Designing a minibinder against a Nitrospirota CBS domain protein

The target is a CBS domain-containing protein from Nitrospirota, possibly one domain of a longer chain.

Target sequence: MPTQTMPGVPAGGLKTIGQIHPTNDLVFRKGQNALGIAVELLTSHTPGAPVVDEQNVFIGFVSEFDILRALQAQRDLSRLRAEDIMANDRIAVTESTTIEEAVKLMEEKRLLNLPVVRNGTVGYSITRHDLLRAWIGLGVDIENAGS

The binder is a helical protein of 94 residues.

Starting sequence: SSGARVKYVELVFSILLEEFEIHAKYDNAEKIAKLFRRHMNFMDKLAERSIKQVKDDPEAVKEIRKILKEYKKKLKKGFKDFEKRDKKEKKKNN

Computed backbone of the complex, before any changes:
Amino acid sequence: MPTQTMPGVPAGGLKTIGQIHPTNDLVFRKGQNALGIAVELLTSHTPGAPVVDEQNVFIGFVSEFDILRALQAQRDLSRLRAEDIMANDRIAVTESTTIEEAVKLMEEKRLLNLPVVRNGTVGYSITRHDLLRAWIGLGVDIENAGS
Amino acid sequence: SSGARVKYVELVFSILLEEFEIHAKYDNAEKIAKLFRRHMNFMDKLAERSIKQVKDDPEAVKEIRKILKEYKKKLKKGFKDFEKRDKKEKKKNN
């Protein structure tokens, strides 16, 4: 059956997460220092990233707000690890998930980032920026200027 | 105080080196190159900001510049060591 094109998306173009060139491939490790995590979030310009263990099993998610929450509680980031501050919710999508499905999930769960499971591991996440760029046909070959 | 700022800069830089080594065990060359560039740039920016904060204390300024040079050298060495391991792994797999 012929594939129906979407407005603003090139014919035969982006329909799934796996077709998006991600702007954020940040992944944190269990045991990583929370102050270092804060630096990585700031320097990569991403609101959050998944946390994995030594087997790349997705175990949690750290956002900028998780860092701010720790600071509000007057905790010393330099003495905290990823697993001490992460959210334990493991909301993720796969590379076969459609862009529309991903948008619905982001809306329902009020998420800024969606970790992507690939071959049983988490290697990157998709932002609202990535989904918007892909949906309107600007996602292919757009690179991270200013990173 | 100026002394507290100097200690904080060194603590942050030491954490960034530790973080780099963690990522270097698991991440590919492209990710590690990005991390290296981000850490080098952040070290420069934090040192610059910190020097402005302690500008009235010449010894603190001097110490921050020394720490910056020392830790950038360590990070560069860490990246070179990663590149050697990565090249060796590619050779082994060919």

The site centres on a target helix carrying Leu35, Val39, Glu40, Thr43 and Ser44, with the loop from Asp25 to Asn33 and the more distant Ser78 alongside. All structures and binding effects here are computed, not measured, and may be mistaken. Substitutions always refer to the binder, and each mutant is built on and compared with the current lead, the best design so far.

1. Ser14Pro/Lys34Arg. Ser14, in the first helix, has no steady target contact; Lys34, in the second, forms a salt bridge with target Asp25. Under this variant, interaction with the target is predicted to be favoured. Arg34 keeps the bridge, Pro14 makes no lasting contact, and binder Leu11 now rests against target Ser78. Proline may subtly reshape the helix, but the two effects cannot be separated. This mutant becomes the current lead.

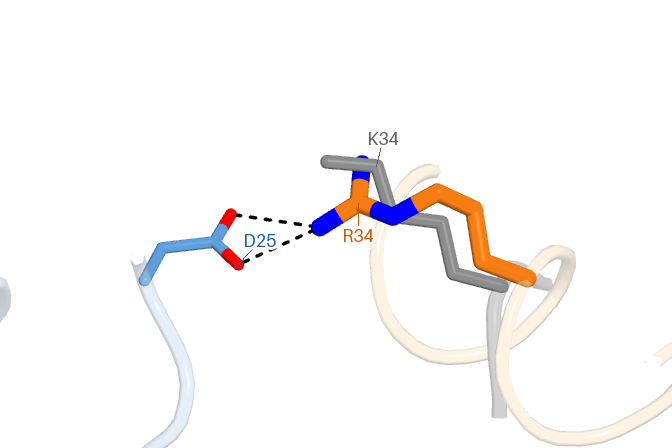
Lys34Arg beside target Asp25, with the old side chain gray, the new one orange and the target's residues blue. Each close-up shows one of several predicted models, with close polar atoms joined by dashes; the text follows the consensus of the predictions, so the two can differ.

2. Leu16Phe/Arg38His. Leu16 lies against target Val39, and Arg38 against target Thr43 and Ser44. Predicted binding drops sharply. The mutant has no reliable docked arrangement, so its contacts cannot be read. A rigid ring may fit poorly at either position.

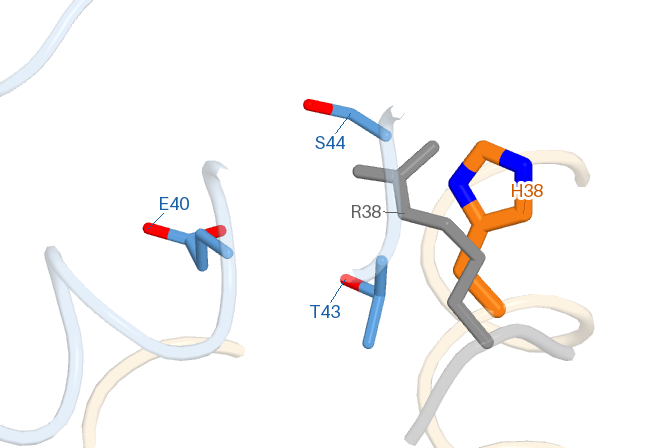
Arg38His with target Glu40, Thr43 and Ser44.

3. Lys31Ala/Arg34Lys. Both old residues hold target Asp25, Lys31 through packing and a backbone hydrogen bond, Arg34 through its salt bridge. With this pair, the modelled association seems to deteriorate greatly. Ala31 only grazes Asp25 and Lys34 makes no steady contact. Lysine at 34 did form the bridge in the starting design, so Lys31 may help hold this region in place.

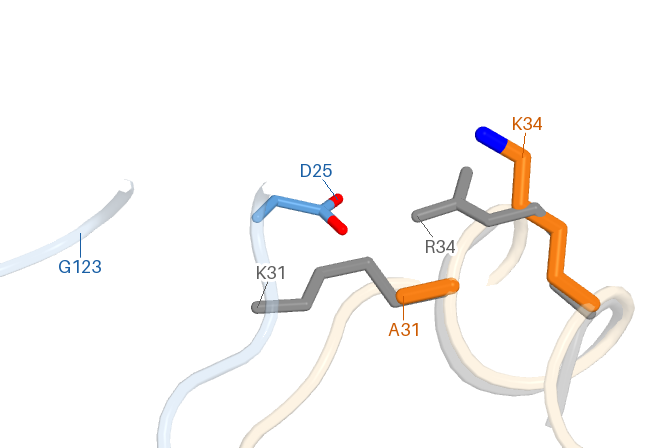
Lys31Ala/Arg34Lys with target Asp25 and Gly123.

4. Ile22Leu/Tyr26Pro. Ile22 contacts Arg29 and Gln32 in the target loop, and Tyr26 also leans on Arg29. Interaction is predicted to be strongly disfavoured, and no dependable bound structure emerges. Proline removes the ring and a backbone hydrogen-bond donor, possibly distorting this end of the helix, though Leu22 may contribute.

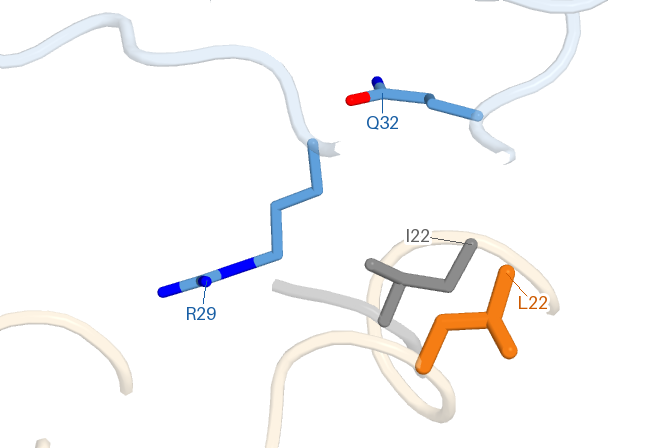
Ile22Leu with target Arg29 and Gln32.

5. Glu19Asn/Tyr26His. Glu19 hydrogen-bonds to target Gln32 and the Ile37 backbone and lies against Gly36 and the like-charged Glu40; Tyr26 rests on target Arg29. Computed binding rises. Asn19 sits against target Gln32 and hydrogen-bonds to Glu40 and the Asn33 backbone, while His26 stays on Arg29. A neutral amide plausibly replaces repulsion between two acids with a useful bond. Both substitutions enter the current lead.

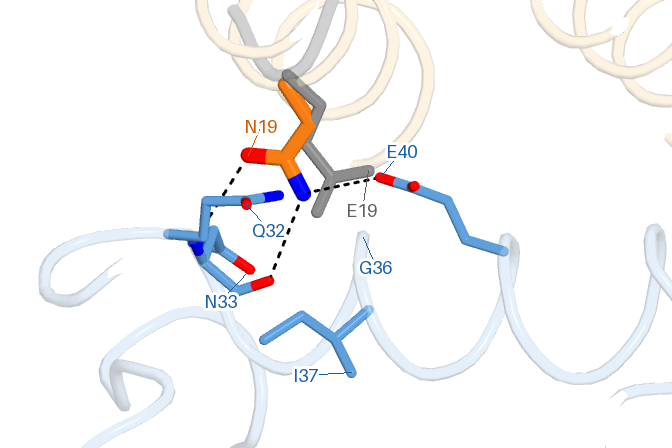
Glu19Asn with target Gln32, Asn33, Gly36, Ile37 and Glu40.

6. Leu16Arg/His26Asn. Leu16 covers target Val39, and His26 meets target Arg29. The predicted association seems to deteriorate severely, and the binder finds no trustworthy placement. Putting a charge against valine and removing the ring beside arginine are both possible causes.

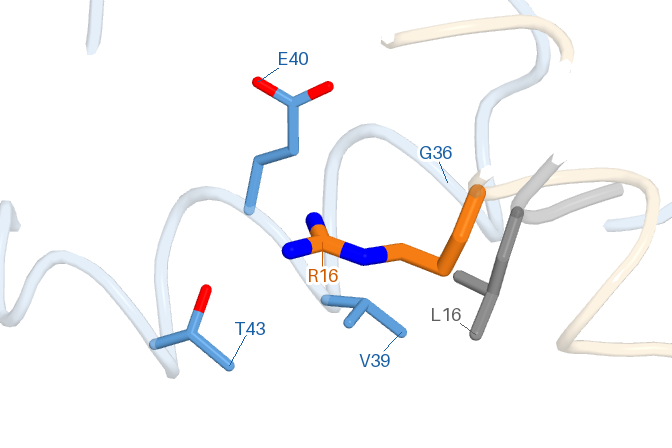
Leu16Arg with target Gly36, Val39, Glu40 and Thr43.

7. Glu18Ile/Arg38Lys. Glu18 only brushes target Arg81, while Arg38 spans target Thr43 and Ser44. Under this variant, interaction is expected to be disfavoured. Ile18 has no steady contact; Lys38 touches Thr43 and hydrogen-bonds to Ser44. Arginine's broad, flat end may cover these residues better, although losing the acid near Arg81 could also matter.

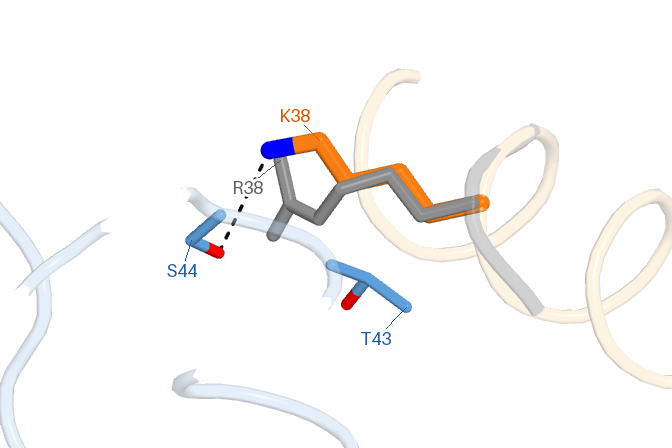
Arg38Lys with target Thr43 and Ser44.

8. Tyr8Leu/Leu16Glu. Tyr8 grazes target Leu35, and Leu16 sits on target Val39. Modelled binding drops steeply. Leu8 has no lasting contact, Glu16 still reaches Val39, and binder Leu35 loses target Glu40. A carboxylate is probably costly to bury against valine, especially with Glu40 nearby.

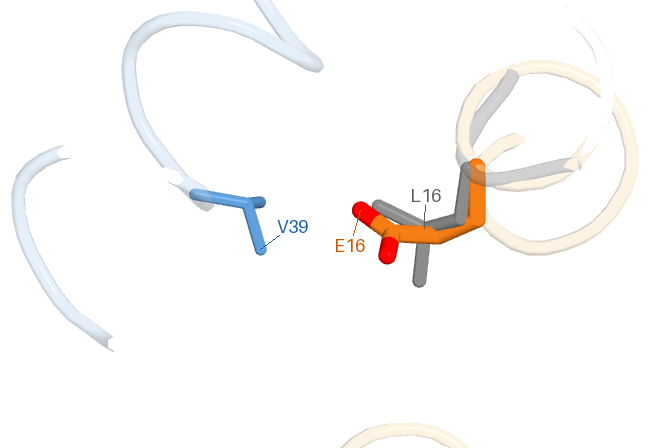
Leu16Glu with target Val39.

9. Ile67Leu/Glu70Lys. Both residues lie in the third helix, with no steady target contact. With this pair, the predicted association seems to hold. The new side chains also stay off the target, which probably explains why even a charge reversal is tolerated. The current lead is unchanged.

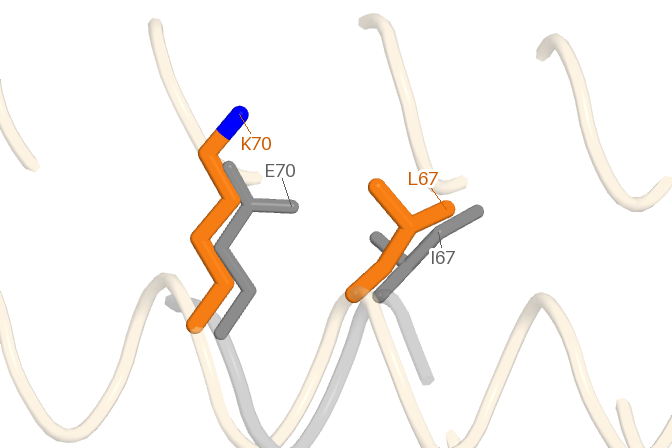
Ile67Leu/Glu70Lys, with no target residue close enough to be drawn.

10. His26Tyr/Arg34Gln. His26 lies on target Arg29, and Arg34 pairs with target Asp25. Interaction is predicted to be essentially unaffected, and the current lead stays. Tyr26 keeps the Arg29 contact, while Gln34 lets go of Asp25. Unless the effects cancel, either ring serves and the salt bridge is dispensable. That would point to Lys31Ala in mutant 3 and Glu19Asn in mutant 5 as the influential substitutions.

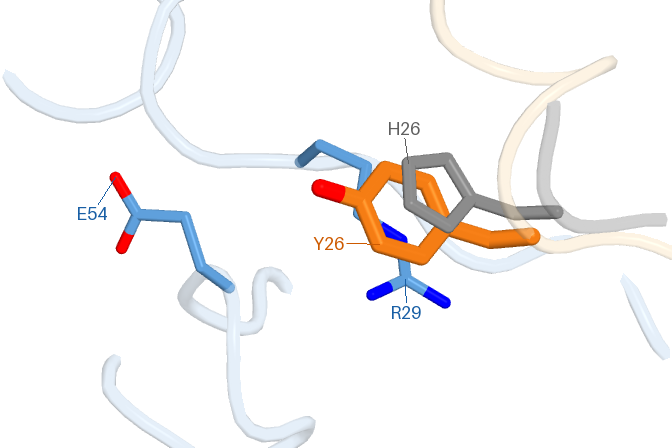
His26Tyr with target Arg29 and Glu54.

11. Arg38Glu/Phe42Met. Arg38 contacts target Thr43 and Ser44, and Phe42 covers target Val39 and Thr43. Computed binding drops heavily. Glu38 loses its hold on the target, while Met42 touches Val39, Glu40 and Thr43. Binder His39 gains packing against target Glu40, but binder His23 and Leu35 lose theirs. An acid near Glu40 may be repelled, and flexible methionine may replace the ring poorly.

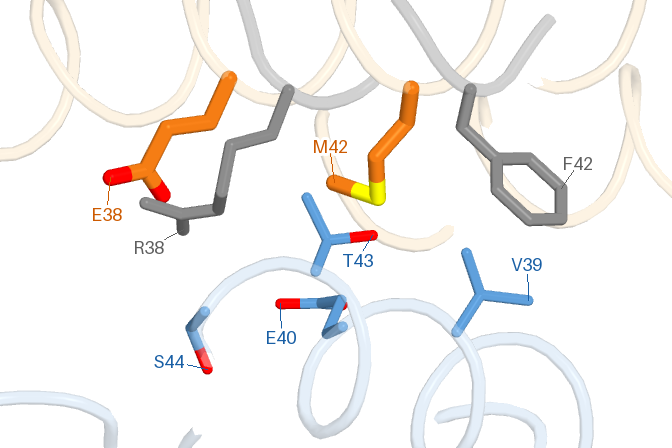
Arg38Glu/Phe42Met with target Val39, Glu40, Thr43 and Ser44.

12. Leu16Tyr/Ile22Val. Leu16 meets target Val39, and Ile22 meets target Gln32. The modelled association seems to deteriorate markedly. Tyr16 touches target Val39 and Glu40 and hydrogen-bonds to Thr43, Val22 reaches Arg29 and Gln32, and binder Leu35 loses target Glu40. The added contacts do not explain the result; perhaps the bulky ring displaces its neighbours.

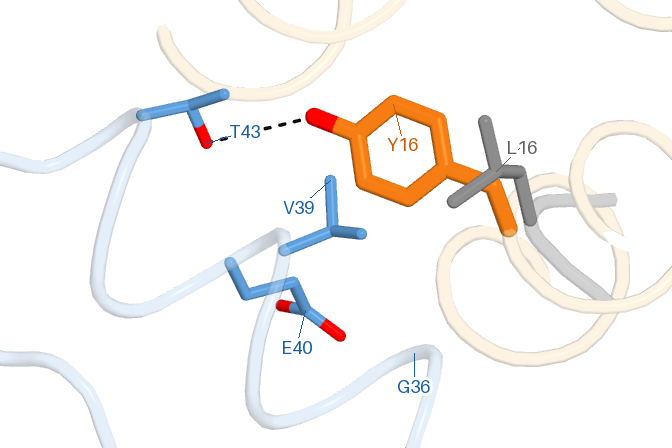
Leu16Tyr with target Gly36, Val39, Glu40 and Thr43.

13. Val12Tyr/Asn19Phe. Val12 barely reaches target Leu35; Asn19 contacts target Gln32 and hydrogen-bonds to Glu40 and the Asn33 backbone. Interaction is predicted to be strongly disfavoured. Tyr12 covers target Leu35 and Val39, and Phe19 lies among target Phe28, Gln32, Gly36 and Glu40. Binder Arg38 gains a salt bridge to Glu40, but binder His23 loses that acid and Leu11 leaves target Ser78. Two large rings may crowd the interface, and phenylalanine cannot supply asparagine's hydrogen bonds.

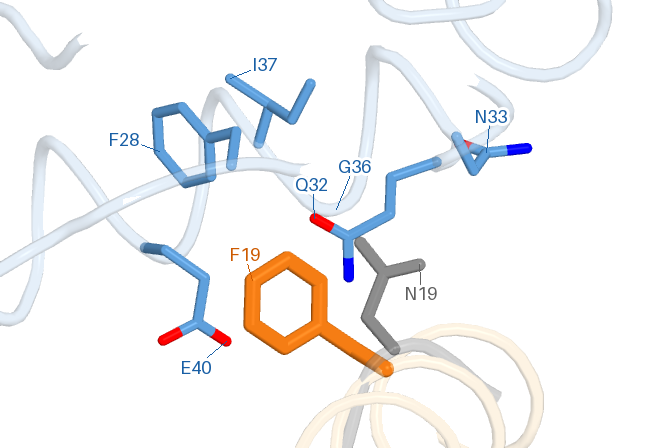
Asn19Phe with target Phe28, Gln32, Asn33, Gly36, Ile37 and Glu40.

14. Val12Leu/Lys87Ala. Val12 makes only glancing contact with target Leu35, and Lys87, in the third helix, has no steady contact. Predicted binding rises. Leu12 reaches both target Leu35 and Val39, while Ala87 stays clear. The longer aliphatic side chain probably fills out this hydrophobic patch, though its effect is not isolated. This mutant becomes the current lead.

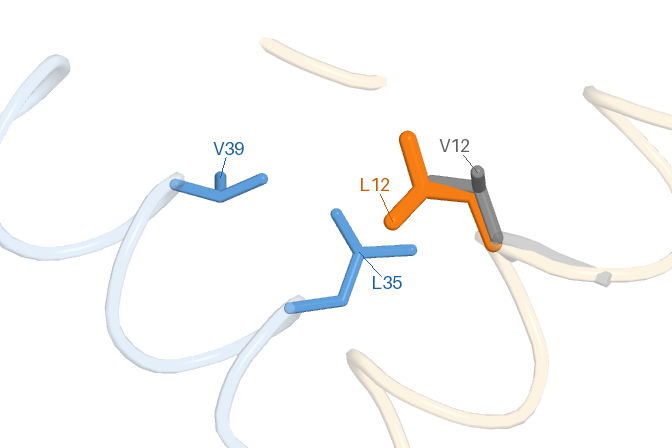
Val12Leu with target Leu35 and Val39.

15. Ile15Leu/Leu16Ser. Ile15 sits against target Asn33, Leu35 and Ser78, and Leu16 against target Val39. The computed association seems to deteriorate greatly. Leu15 keeps the same partners, but Ser16 loses Val39. Binder Asn19 regains a hydrogen bond to target Glu40, absent in the current lead, while binder His23, His26 and Leu35 each lose an interaction. Serine is probably too small and polar to cover the valine.

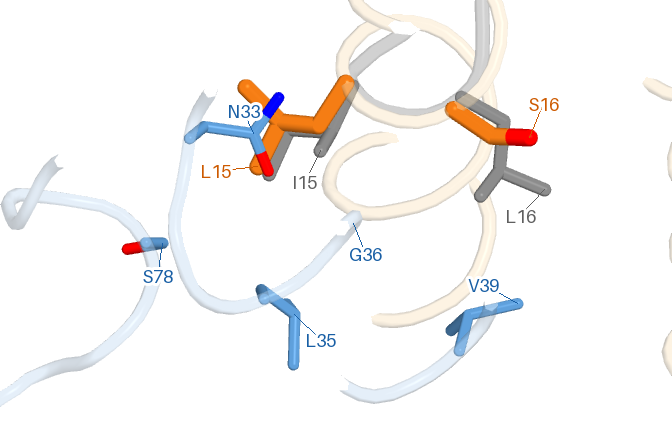
Ile15Leu/Leu16Ser with target Asn33, Leu35, Gly36, Val39 and Ser78.

16. Ile22Arg/Arg38Lys. Ile22 rests on target Arg29 and Gln32, and Arg38 on target Thr43 and Ser44. Under this variant, interaction is expected to be disfavoured. Arg22 keeps Gln32 but trades Arg29 for target Gly31, hydrogen-bonding to its backbone, and binder His26 loses its hydrogen bond to Arg29. Lys38 behaves as in mutant 7. The two arginines may repel each other, and the recurring lysine may also carry a cost.

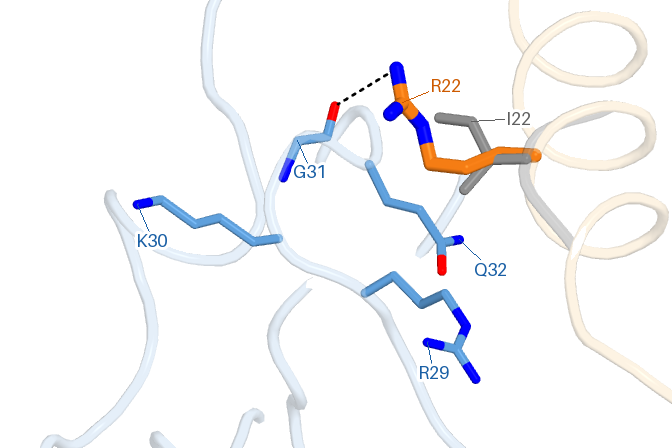
Ile22Arg with target Arg29, Lys30, Gly31 and Gln32.

The best design is mutant 14, carrying Val12Leu/Ser14Pro/Glu19Asn/Tyr26His/Lys34Arg/Lys87Ala. It is predicted to bind far better than the starting design, with a confidently modelled interface.

Final sequence: SSGARVKYVELLFPILLENFEIHAKHDNAEKIARLFRRHMNFMDKLAERSIKQVKDDPEAVKEIRKILKEYKKKLKKGFKDFEKRDAKEKKKNN

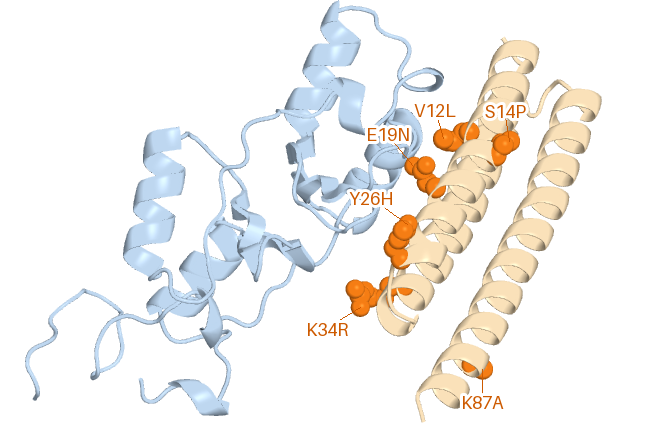
The final complex, with the target pale blue, the binder pale orange and side chains that differ from the start as orange spheres.

Because substitutions come in pairs, preferences at single positions remain inferences. Over target Leu35, Val39 and Ser78, the predictions favour a hydrophobic face of binder Leu11, Leu12, Ile15 and Leu16, with Phe42 adjoining. Leucine at 16 looks especially important: every mutant with an aromatic, charged or small polar replacement fares far worse.

Around target Gln32, Asn33 and Glu40, they favour small, neutral Asn19, alongside the hydrogen-bonding His23, which is never varied. Near target Arg29, they favour isoleucine at binder position 22 and a histidine or tyrosine ring at 26. Binder Lys31 appears to matter more at target Asp25 than the salt bridge from position 34, and Arg38 is preferred over target Thr43 and Ser44. The predictions argue against acids at binder positions 16, 19 and 38, bulky rings at 16 and 19, arginine at 22 and proline at 26.